Biochemist: Our target is Rpo11, a subunit of the archaeal DNA-directed RNA polymerase, and the binder is a 93-residue miniprotein. Both chains are numbered sequentially from their first residue.
Target sequence: MELRVLEYTGKKLKFQILGEDHTFANILRKELWQDKNTKLAGYNLEHSLITAPNFVLETDGKDAKDVMEKAIQRLKKLNENLLTNLKKLF
Starting binder: DDRYDYVLRLRLPKDGTEPELRDLTAQEVLEAVKEFIKQHPDAEKVLIEIEGQVSDEIVEEIVEFAKQMGVKEVTIEMYDPDEGFRHYQYRLN

Co-folded model of the target and the binder:
Amino acid sequence: MELRVLEYTGKKLKFQILGEDHTFANILRKELWQDKNTKLAGYNLEHSLITAPNFVLETDGKDAKDVMEKAIQRLKKLNENLLTNLKKLF
Amino acid sequence: DDRYDYVLRLRLPKDGTEPELRDLTAQEVLEAVKEFIKQHPDAEKVLIEIEGQVSDEIVEEIVEFAKQMGVKEVTIEMYDPDEGFRHYQYRLN
């Protein structure tokens, strides 16, 4: 996976997610939406072998890079929690 | 939480096919969404699912109309396995 920044202006961040499809982009969108500072979260994936998801995040009150980083940290914690809960079953 | 007060599902014809009875043009999609929102003045969270694609300009018109009508959140999903996936959520003030 590689990120290509298309636009960054503090409260707006647009980038491509190279090597991923709508599944990863949708997980990221859903997690970003949990932050109340998120005004717009979405992606566009044209159905083509050569395209990647074009992602947009707009925020209010906070820098979009900070909102993105916090969302990714929450996803990391979700994976850790899943592993911990799985170990409790066995 | 992704729960919605209302969900509207619409379909456009695929390129190169005959329209079916429930197929809408892009302009008819816009008008159907506007009418739906007007009929539900209590709606706060609305999902609009589109089988097919509409332009960014039509998406912008939908979002602006929803904002004018007091909708707090709009989710627009456009899904066609042959033509692509688009998914946007808007928090409206």
Which part of the target does the binder use?

Structural biologist: It sits against one helix and a neighbouring stretch of strand. The target's helix offers His22, Asn26, Arg29 and Trp33. Its loop supplies Asp35, Lys36 and Thr38, and its strand runs from Lys39 to Leu45, with Val56 nearby on another strand. The binder answers mostly with its last strand, residues 85 to 91, whose backbone pairs with the target's at Leu45, Tyr43, Ala41 and Lys39. The binder's Glu73, on a different strand, rests against the target's Trp33. Both the structures and the verdicts here are predicted by computer; nobody has measured binding.

Biochemist: The first step is His87Ile, in the middle of that last strand. What happens?

Structural biologist: Computed binding goes up, so Ile87 enters the template. The binder's His87 hydrogen-bonds to the target's Asn26 and Arg29 and lies against Arg29 and Tyr43. Ile87 gives up those side-chain hydrogen bonds but keeps the packing and the backbone pairing with Tyr43. A plausible reason is that a greasy side chain suits the aromatic face of Tyr43 better than a polar one.

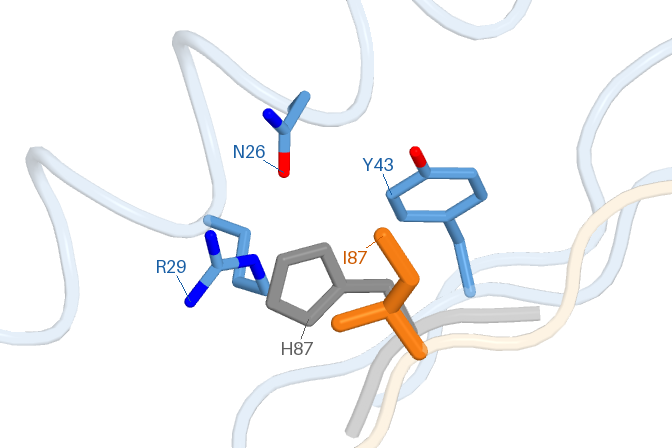
Close-up of His87Ile, with the old side chain in gray, the new one in orange and the target's Asn26, Arg29 and Tyr43 in blue. Only one of the repeated predictions is pictured each time, with dashes for its possible hydrogen bonds; the text follows the consensus of the predictions, so the two can differ.

Biochemist: The next step pairs Arg91Gln with Leu92Phe, at the binder's C-terminal end. What do Arg91 and Leu92 do beforehand, and how does the pair fare?

Structural biologist: The modelled interaction gets much weaker, and the template stays as it was. Arg91's side chain hydrogen-bonds to the target's backbone at Trp33 and Thr38 and packs against Trp33, Lys36 and Lys39, despite the like charge of Lys36. Leu92 only grazes Lys39. The model finds no dependable placement for either replacement. Gln is shorter and uncharged, which may cost some of Arg91's reach, but the two substitutions can't be separated here.

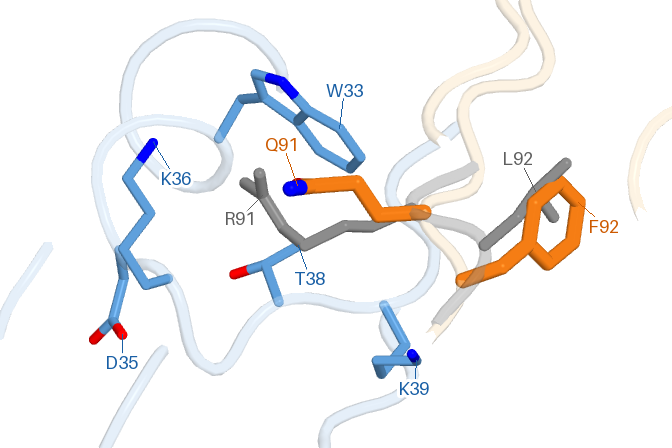
Close-up of Arg91Gln from the step that also carries Leu92Phe, laid onto the earlier design's pose, with the target's Trp33, Asp35, Lys36, Thr38 and Lys39.

Biochemist: Then Arg91Gln comes with a different partner, Tyr88Arg. Where does Tyr88 sit?

Structural biologist: This pair is expected to hurt badly, and it is not kept. The binder's Tyr88 lies on the last strand against the target's Leu40, Gly42, Tyr43 and Val56, a largely nonpolar patch. Neither Arg88 nor Gln91 settles into a trustworthy position. A charged side chain is probably a poor match for that patch, though Arg91's contacts are disturbed in the same step, so the blame can't be divided.

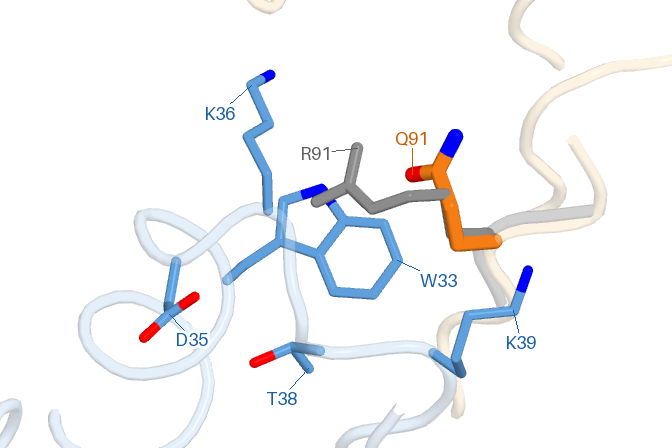
Close-up of Arg91Gln from the step that also carries Tyr88Arg, laid onto the earlier design's pose, with the target's Trp33, Asp35, Lys36, Thr38 and Lys39.

Biochemist: Asp82Arg reverses a charge in the loop before the last strand. Does the target notice?

Structural biologist: Hardly: computed binding stays about level, and Asp82 remains. Asp82 only brushes the target's His47, while Arg82 brushes His47 and Ser48. With so little contact either way, the charge probably has little to act on.

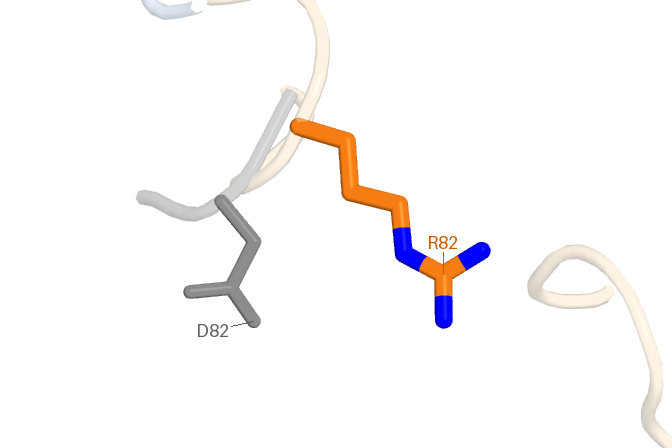
Close-up of Asp82Arg, with the old binder laid onto the new pose and no target residue close enough to be drawn.

Biochemist: Asp2Glu, near the binder's N-terminus, keeps the negative charge but lengthens the side chain. What does that do near the target's Lys30?

Structural biologist: No real change is predicted, and the template keeps Asp2. Both acids merely skim Lys30. The charge is the same and the contact is slight, so a level result is unsurprising.

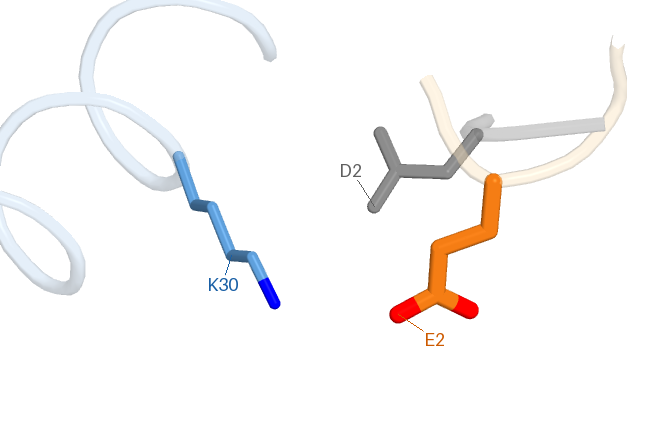
Close-up of Asp2Glu, with the target's Lys30.

Biochemist: Phe85Arg and Arg91Lys arrive together, at opposite ends of the last strand. How does that step turn out?

Structural biologist: Computed binding goes down, and neither substitution is carried forward. Phe85 packs on the target's His22; Arg85 reaches His22 and Tyr43, and the backbone pairing with Leu45 survives. Lys91 still hydrogen-bonds through its side chain to the target's backbone, at Asp35, Lys36 and Thr38, and packs on Trp33, Thr38 and Lys39. On paper most contacts remain, so they don't explain the drop, nor do they show which substitution causes it.

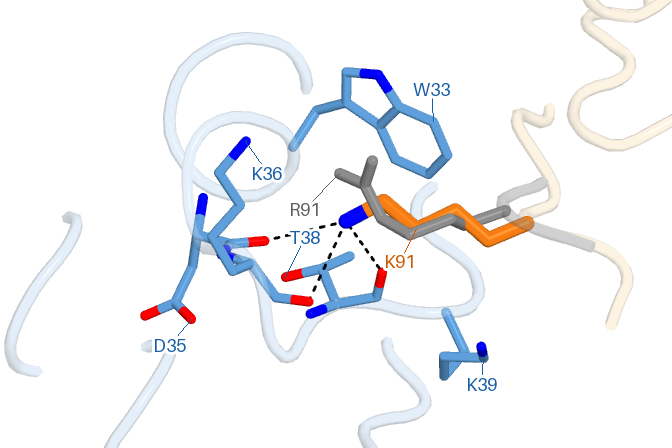
Close-up of Arg91Lys from the step that also carries Phe85Arg, with the target's Trp33, Asp35, Lys36, Thr38 and Lys39.

Biochemist: Back at the loop, Asp82Glu keeps the charge on a longer side chain. Is His47 any better served?

Structural biologist: The modelled interaction is essentially unchanged, so Asp82 stays. Glu82 grazes the target's His47 just as Asp82 does. The extra length brings no new contact.

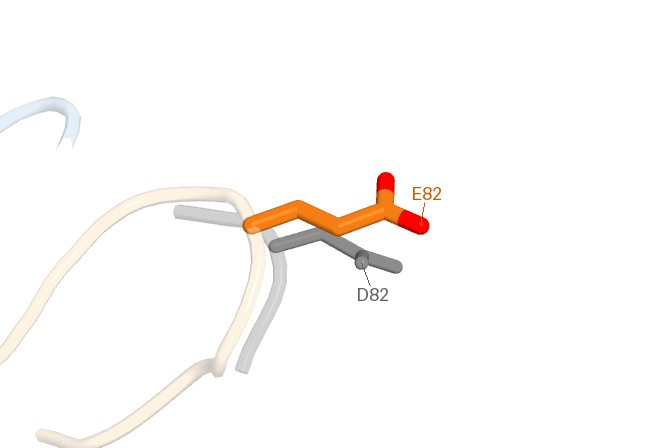
Close-up of Asp82Glu, with no target residue close enough to be drawn.

Biochemist: Arg91Tyr tests that position alone, trading a charged side chain for an aromatic one beside the target's Trp33. What is the forecast?

Structural biologist: It is expected to hurt a great deal, and the template keeps Arg91. Tyr91 has no reliable predicted placement, so its contacts can't be read. Tyr does offer a ring for Trp33, but it lacks Arg's positive charge and its several hydrogen-bonding groups, which probably matter where Arg91 holds the target's backbone at Trp33 and Thr38.

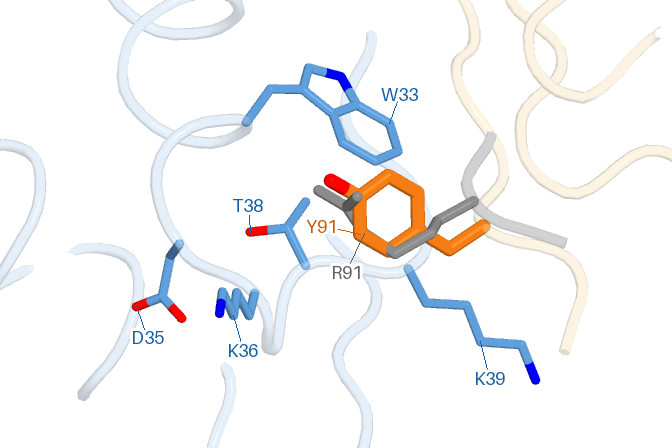
Close-up of Arg91Tyr, with the target's Trp33, Asp35, Lys36, Thr38 and Lys39.

Biochemist: Gln89Asp puts an acid on the last strand, opposite the target's Arg29 and Trp33. What follows?

Structural biologist: Computed binding goes up by a large margin, and Asp89 joins Ile87 in the template. Gln89 hydrogen-bonds to Arg29 and packs on Trp33. Asp89 forms a salt bridge with Arg29 instead, still touches Trp33 and keeps the backbone pairing with Ala41. The binder's Arg3 also comes to rest on Trp33, although that brings it near the like-charged Arg29. Opposite charges meeting at Arg29 are the likeliest source of the gain.

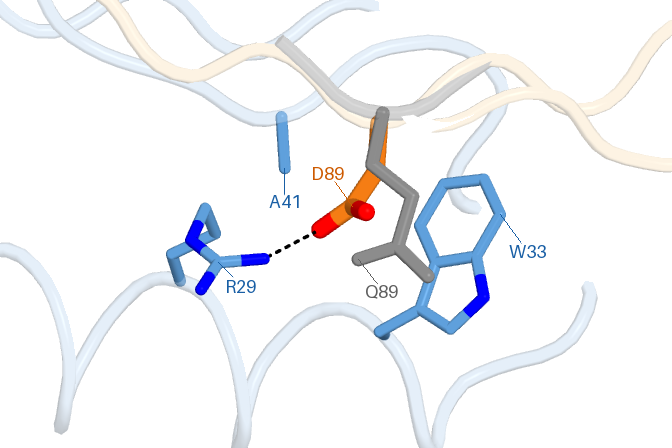
Close-up of Gln89Asp, with the target's Arg29, Trp33 and Ala41.

Biochemist: Glu83Gln removes a negative charge at the start of the last strand, near the target's Glu46 and His47. Is that felt?

Structural biologist: Not noticeably; the modelled interaction holds steady and Glu83 is retained. Before and after, residue 83 makes only passing contact with Glu46 and His47. So light a touch probably leaves the charge little influence.

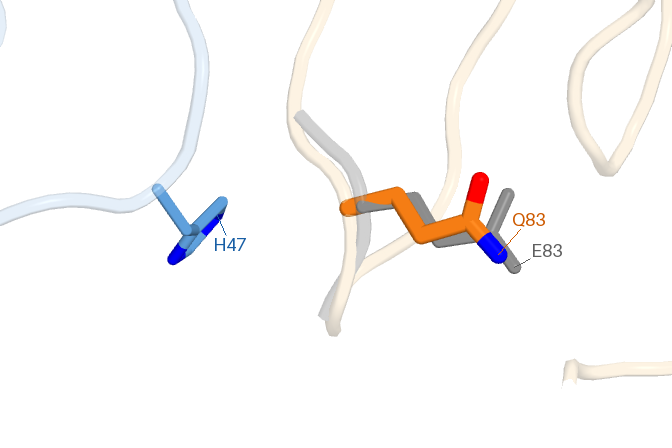
Close-up of Glu83Gln, with the target's His47.

Biochemist: Arg91Lys appears by itself this time, on the template with Asp89. Does a conserved positive charge suffice?

Structural biologist: Apparently not: computed binding drops steeply, and Arg91 stays. In this template Arg91's side chain hydrogen-bonds to the target's backbone at Trp33, Asp35 and Thr38. Lys91 does so at Lys36 and Thr38, while still packing on Trp33 and Lys39 and keeping the backbone pairing. Lys has fewer hydrogen-bonding groups than Arg, which may be part of the reason, though the change in contacts looks modest beside the size of the loss.

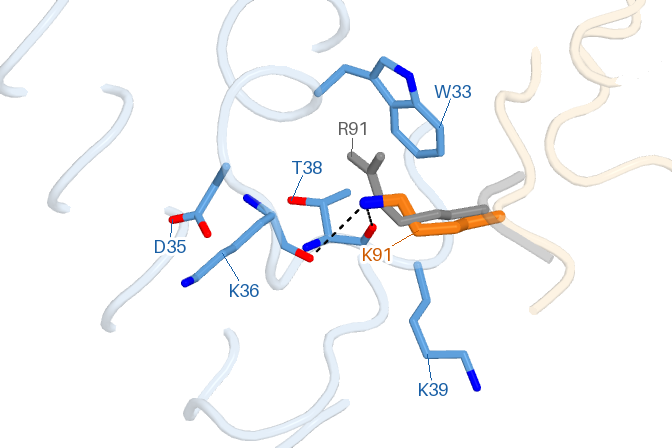
Close-up of Arg91Lys, with the target's Trp33, Asp35, Lys36, Thr38 and Lys39.

Biochemist: Asp89Glu keeps the acid facing the target's Arg29 but makes it longer. Is the salt bridge enough?

Structural biologist: No, the modelled interaction becomes far weaker, and Asp89 stays. Glu89 is still shown with the salt bridge to Arg29, the packing on Arg29 and Trp33, and the pairing with Ala41. Phe85 even gains contact with the target's Tyr43. The listed contacts therefore don't explain the fall. It also tells us that a salt bridge to Arg29 can't be the whole story at this position; the longer side chain may simply fit less well.

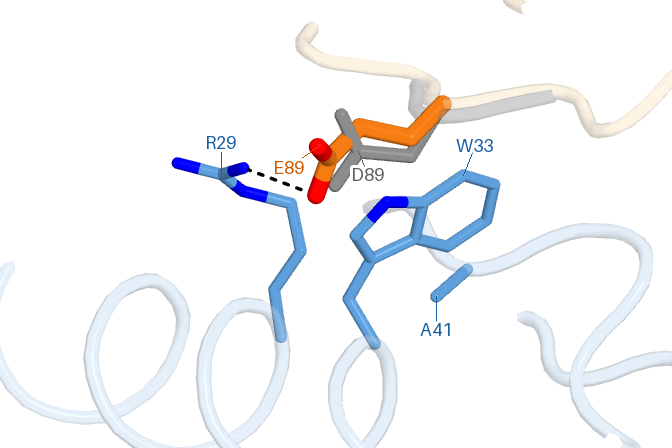
Close-up of Asp89Glu, with the target's Arg29, Trp33 and Ala41.

Biochemist: Asp82Glu is tried on the newer template. What is residue 82 doing there?

Structural biologist: Computed binding is again about the same, and Asp82 is kept. In this template the binder's backbone at residue 82 hydrogen-bonds to the target's His47, and Glu82 preserves that. Arg91's backbone also picks up a hydrogen bond to Lys39, with no visible benefit. Since the contact at residue 82 comes from the backbone, the side chain probably has little say.

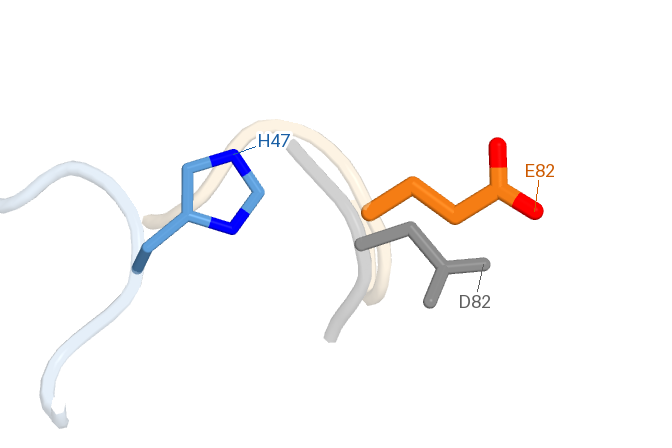
Close-up of Asp82Glu on the newer template, with the target's His47.

Biochemist: Asp82Leu is a sharper test of that idea, replacing the acid with a greasy side chain. Does it matter?

Structural biologist: It makes no clear difference to predicted binding, and the template is unaltered. Leu82 keeps the backbone hydrogen bond to the target's His47. That fits the view that the side chain's character counts for little here.

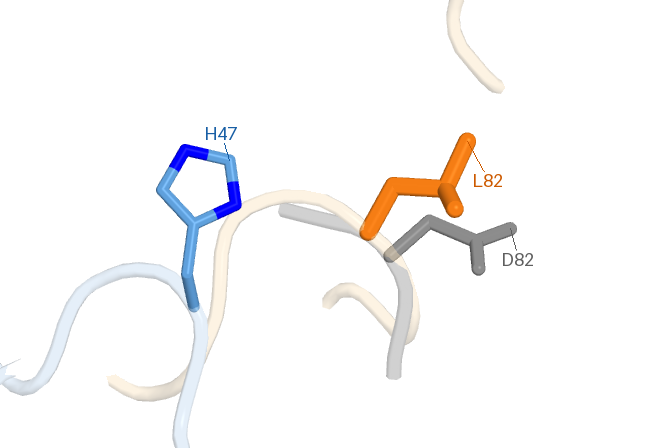
Close-up of Asp82Leu, with the target's His47.

Biochemist: Arg91Glu reverses the charge beside the target's Lys36 and Lys39. Could an acid do well there?

Structural biologist: The prediction says it hurts severely, so Arg91 remains. Glu91 is left without a dependable pose. Nearby lysines might seem to invite an acid, but Arg91 works mainly through the target's backbone and Trp33, and Glu probably can't replace those hydrogen bonds.

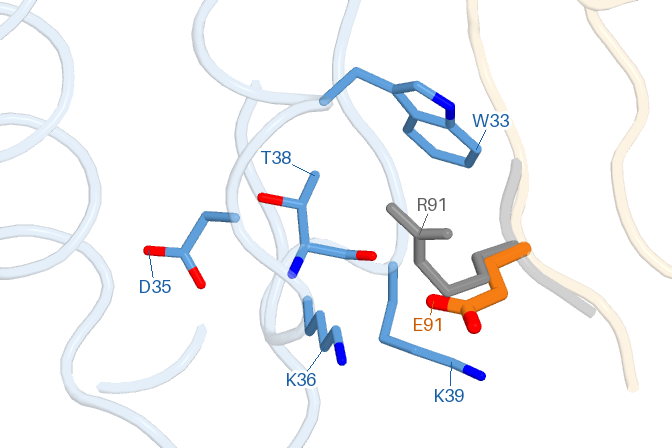
Close-up of Arg91Glu, with the target's Trp33, Asp35, Lys36, Thr38 and Lys39.

Biochemist: Glu83Pro and Asp89His come as a pair on the last strand. What becomes of the contact with Arg29?

Structural biologist: Computed binding falls sharply, and both substitutions are dropped. The model places neither Pro83 nor His89 with confidence, so the fate of the salt bridge is unclear. His lacks Asp's negative charge, a likely handicap opposite Arg29, but proline can also disturb a strand, and the step doesn't separate the two.

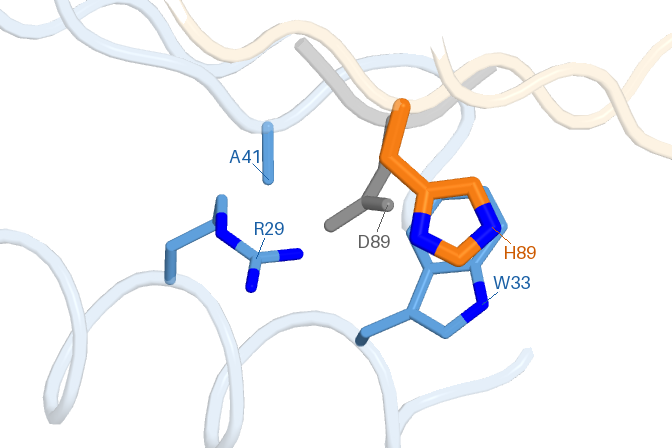
Close-up of Asp89His from the step that also carries Glu83Pro, with the target's Arg29, Trp33 and Ala41.

Biochemist: Asp82Gln offers a neutral, polar side chain in the loop. Does it hold on to the target's His47?

Structural biologist: Only loosely, yet the modelled interaction stays level; Asp82 is retained. The backbone hydrogen bond to His47 is no longer seen, leaving a glancing touch. That bond therefore seems to contribute little.

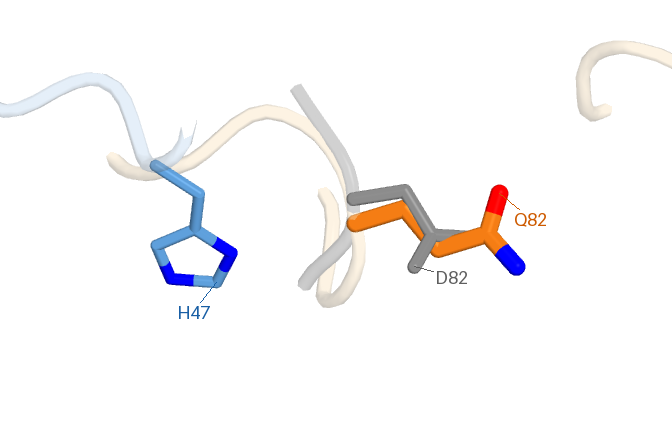
Close-up of Asp82Gln, with the target's His47.

Biochemist: Glu73Leu and Phe85Leu place leucines on two strands at once. What do they replace?

Structural biologist: The combination is expected to hurt, and the template is unchanged. Glu73 hydrogen-bonds to the target's Trp33 and packs on it; Leu73 only packs. Phe85 lies on His22, whereas Leu85 touches Tyr43 instead. The binder's Arg3 also loses its place on Trp33. Losing a polar contact and an aromatic ring may both count, but their shares are unknown.

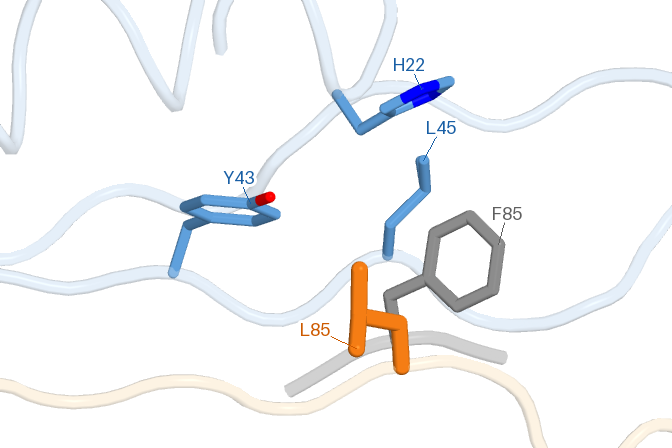
Close-up of Phe85Leu from the step that also carries Glu73Leu, with the target's His22, Tyr43 and Leu45.

Biochemist: Pro13Lys and Tyr79Glu put charged residues at two positions with no steady contact to the target. What does that step do?

Structural biologist: Computed binding goes up, and both substitutions enter the template. Neither new side chain meets the target consistently. The one listed gain is Phe85 packing on the target's Tyr43, but the same contact appears with Asp89Glu, which fares far worse. The contacts leave this improvement unexplained, and credit can't be assigned to either substitution.

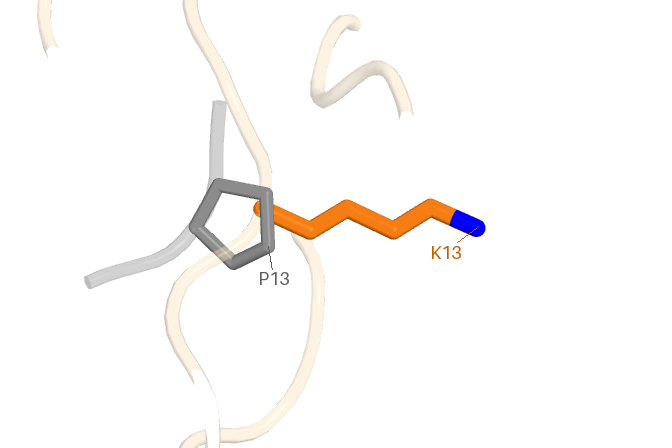
Close-up of Pro13Lys from the step that also carries Tyr79Glu, with the old binder laid onto the new pose and no target residue close enough to be drawn.

Biochemist: Which design stands as the overall best, and what does it carry?

Structural biologist: It is the one from that step, with His87Ile, Gln89Asp, Pro13Lys and Tyr79Glu together. Its predicted binding is far better than the starting binder's, and its interface is modelled with confidence.
Final binder: DDRYDYVLRLRLKKDGTEPELRDLTAQEVLEAVKEFIKQHPDAEKVLIEIEGQVSDEIVEEIVEFAKQMGVKEVTIEMEDPDEGFRIYDYRLN

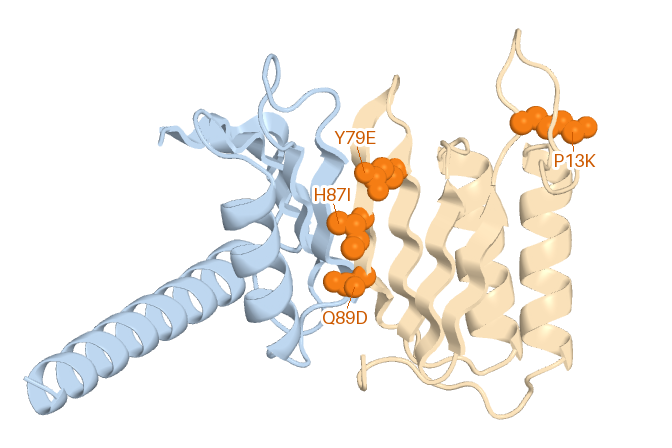
The whole final complex, with the target in pale blue, the binder in pale orange and the side chains that differ from the start as orange spheres.

Biochemist: So what does this target want from a binder?

Structural biologist: The predictions favor a strand that pairs with the target's backbone from Lys39 to Leu45 while its side chains reach the helix. The clearest demand is at binder position 91: Arg, which holds the target's backbone around Trp33 to Thr38. Lys, Tyr and Glu each do much worse alone, so neither positive charge nor an aromatic ring is enough. Gln fails too, though only in company.

At position 89, facing Arg29 and Trp33, a short acid is favored. Asp far outdoes Gln, yet Glu loses heavily with the same listed contacts, so both charge and size seem to matter. At position 87, nonpolar Ile is preferred to His beside Tyr43.

Biochemist: And where is the advice less certain?

Structural biologist: Keeping aromatic Tyr88 against Leu40, Gly42, Tyr43 and Val56, Phe85 near His22 and Tyr43, and Glu73 on Trp33 looks prudent, but their replacements were tried only in combinations. Positions 2 and 82 tolerate what was tried, as does 83 with Gln, so effort there promises little. Lys13 and Glu79 help as a pair for reasons the contacts don't show. Above all, avoid trading away Arg91 or lengthening Asp89, even when the replacement seems to keep the same chemistry.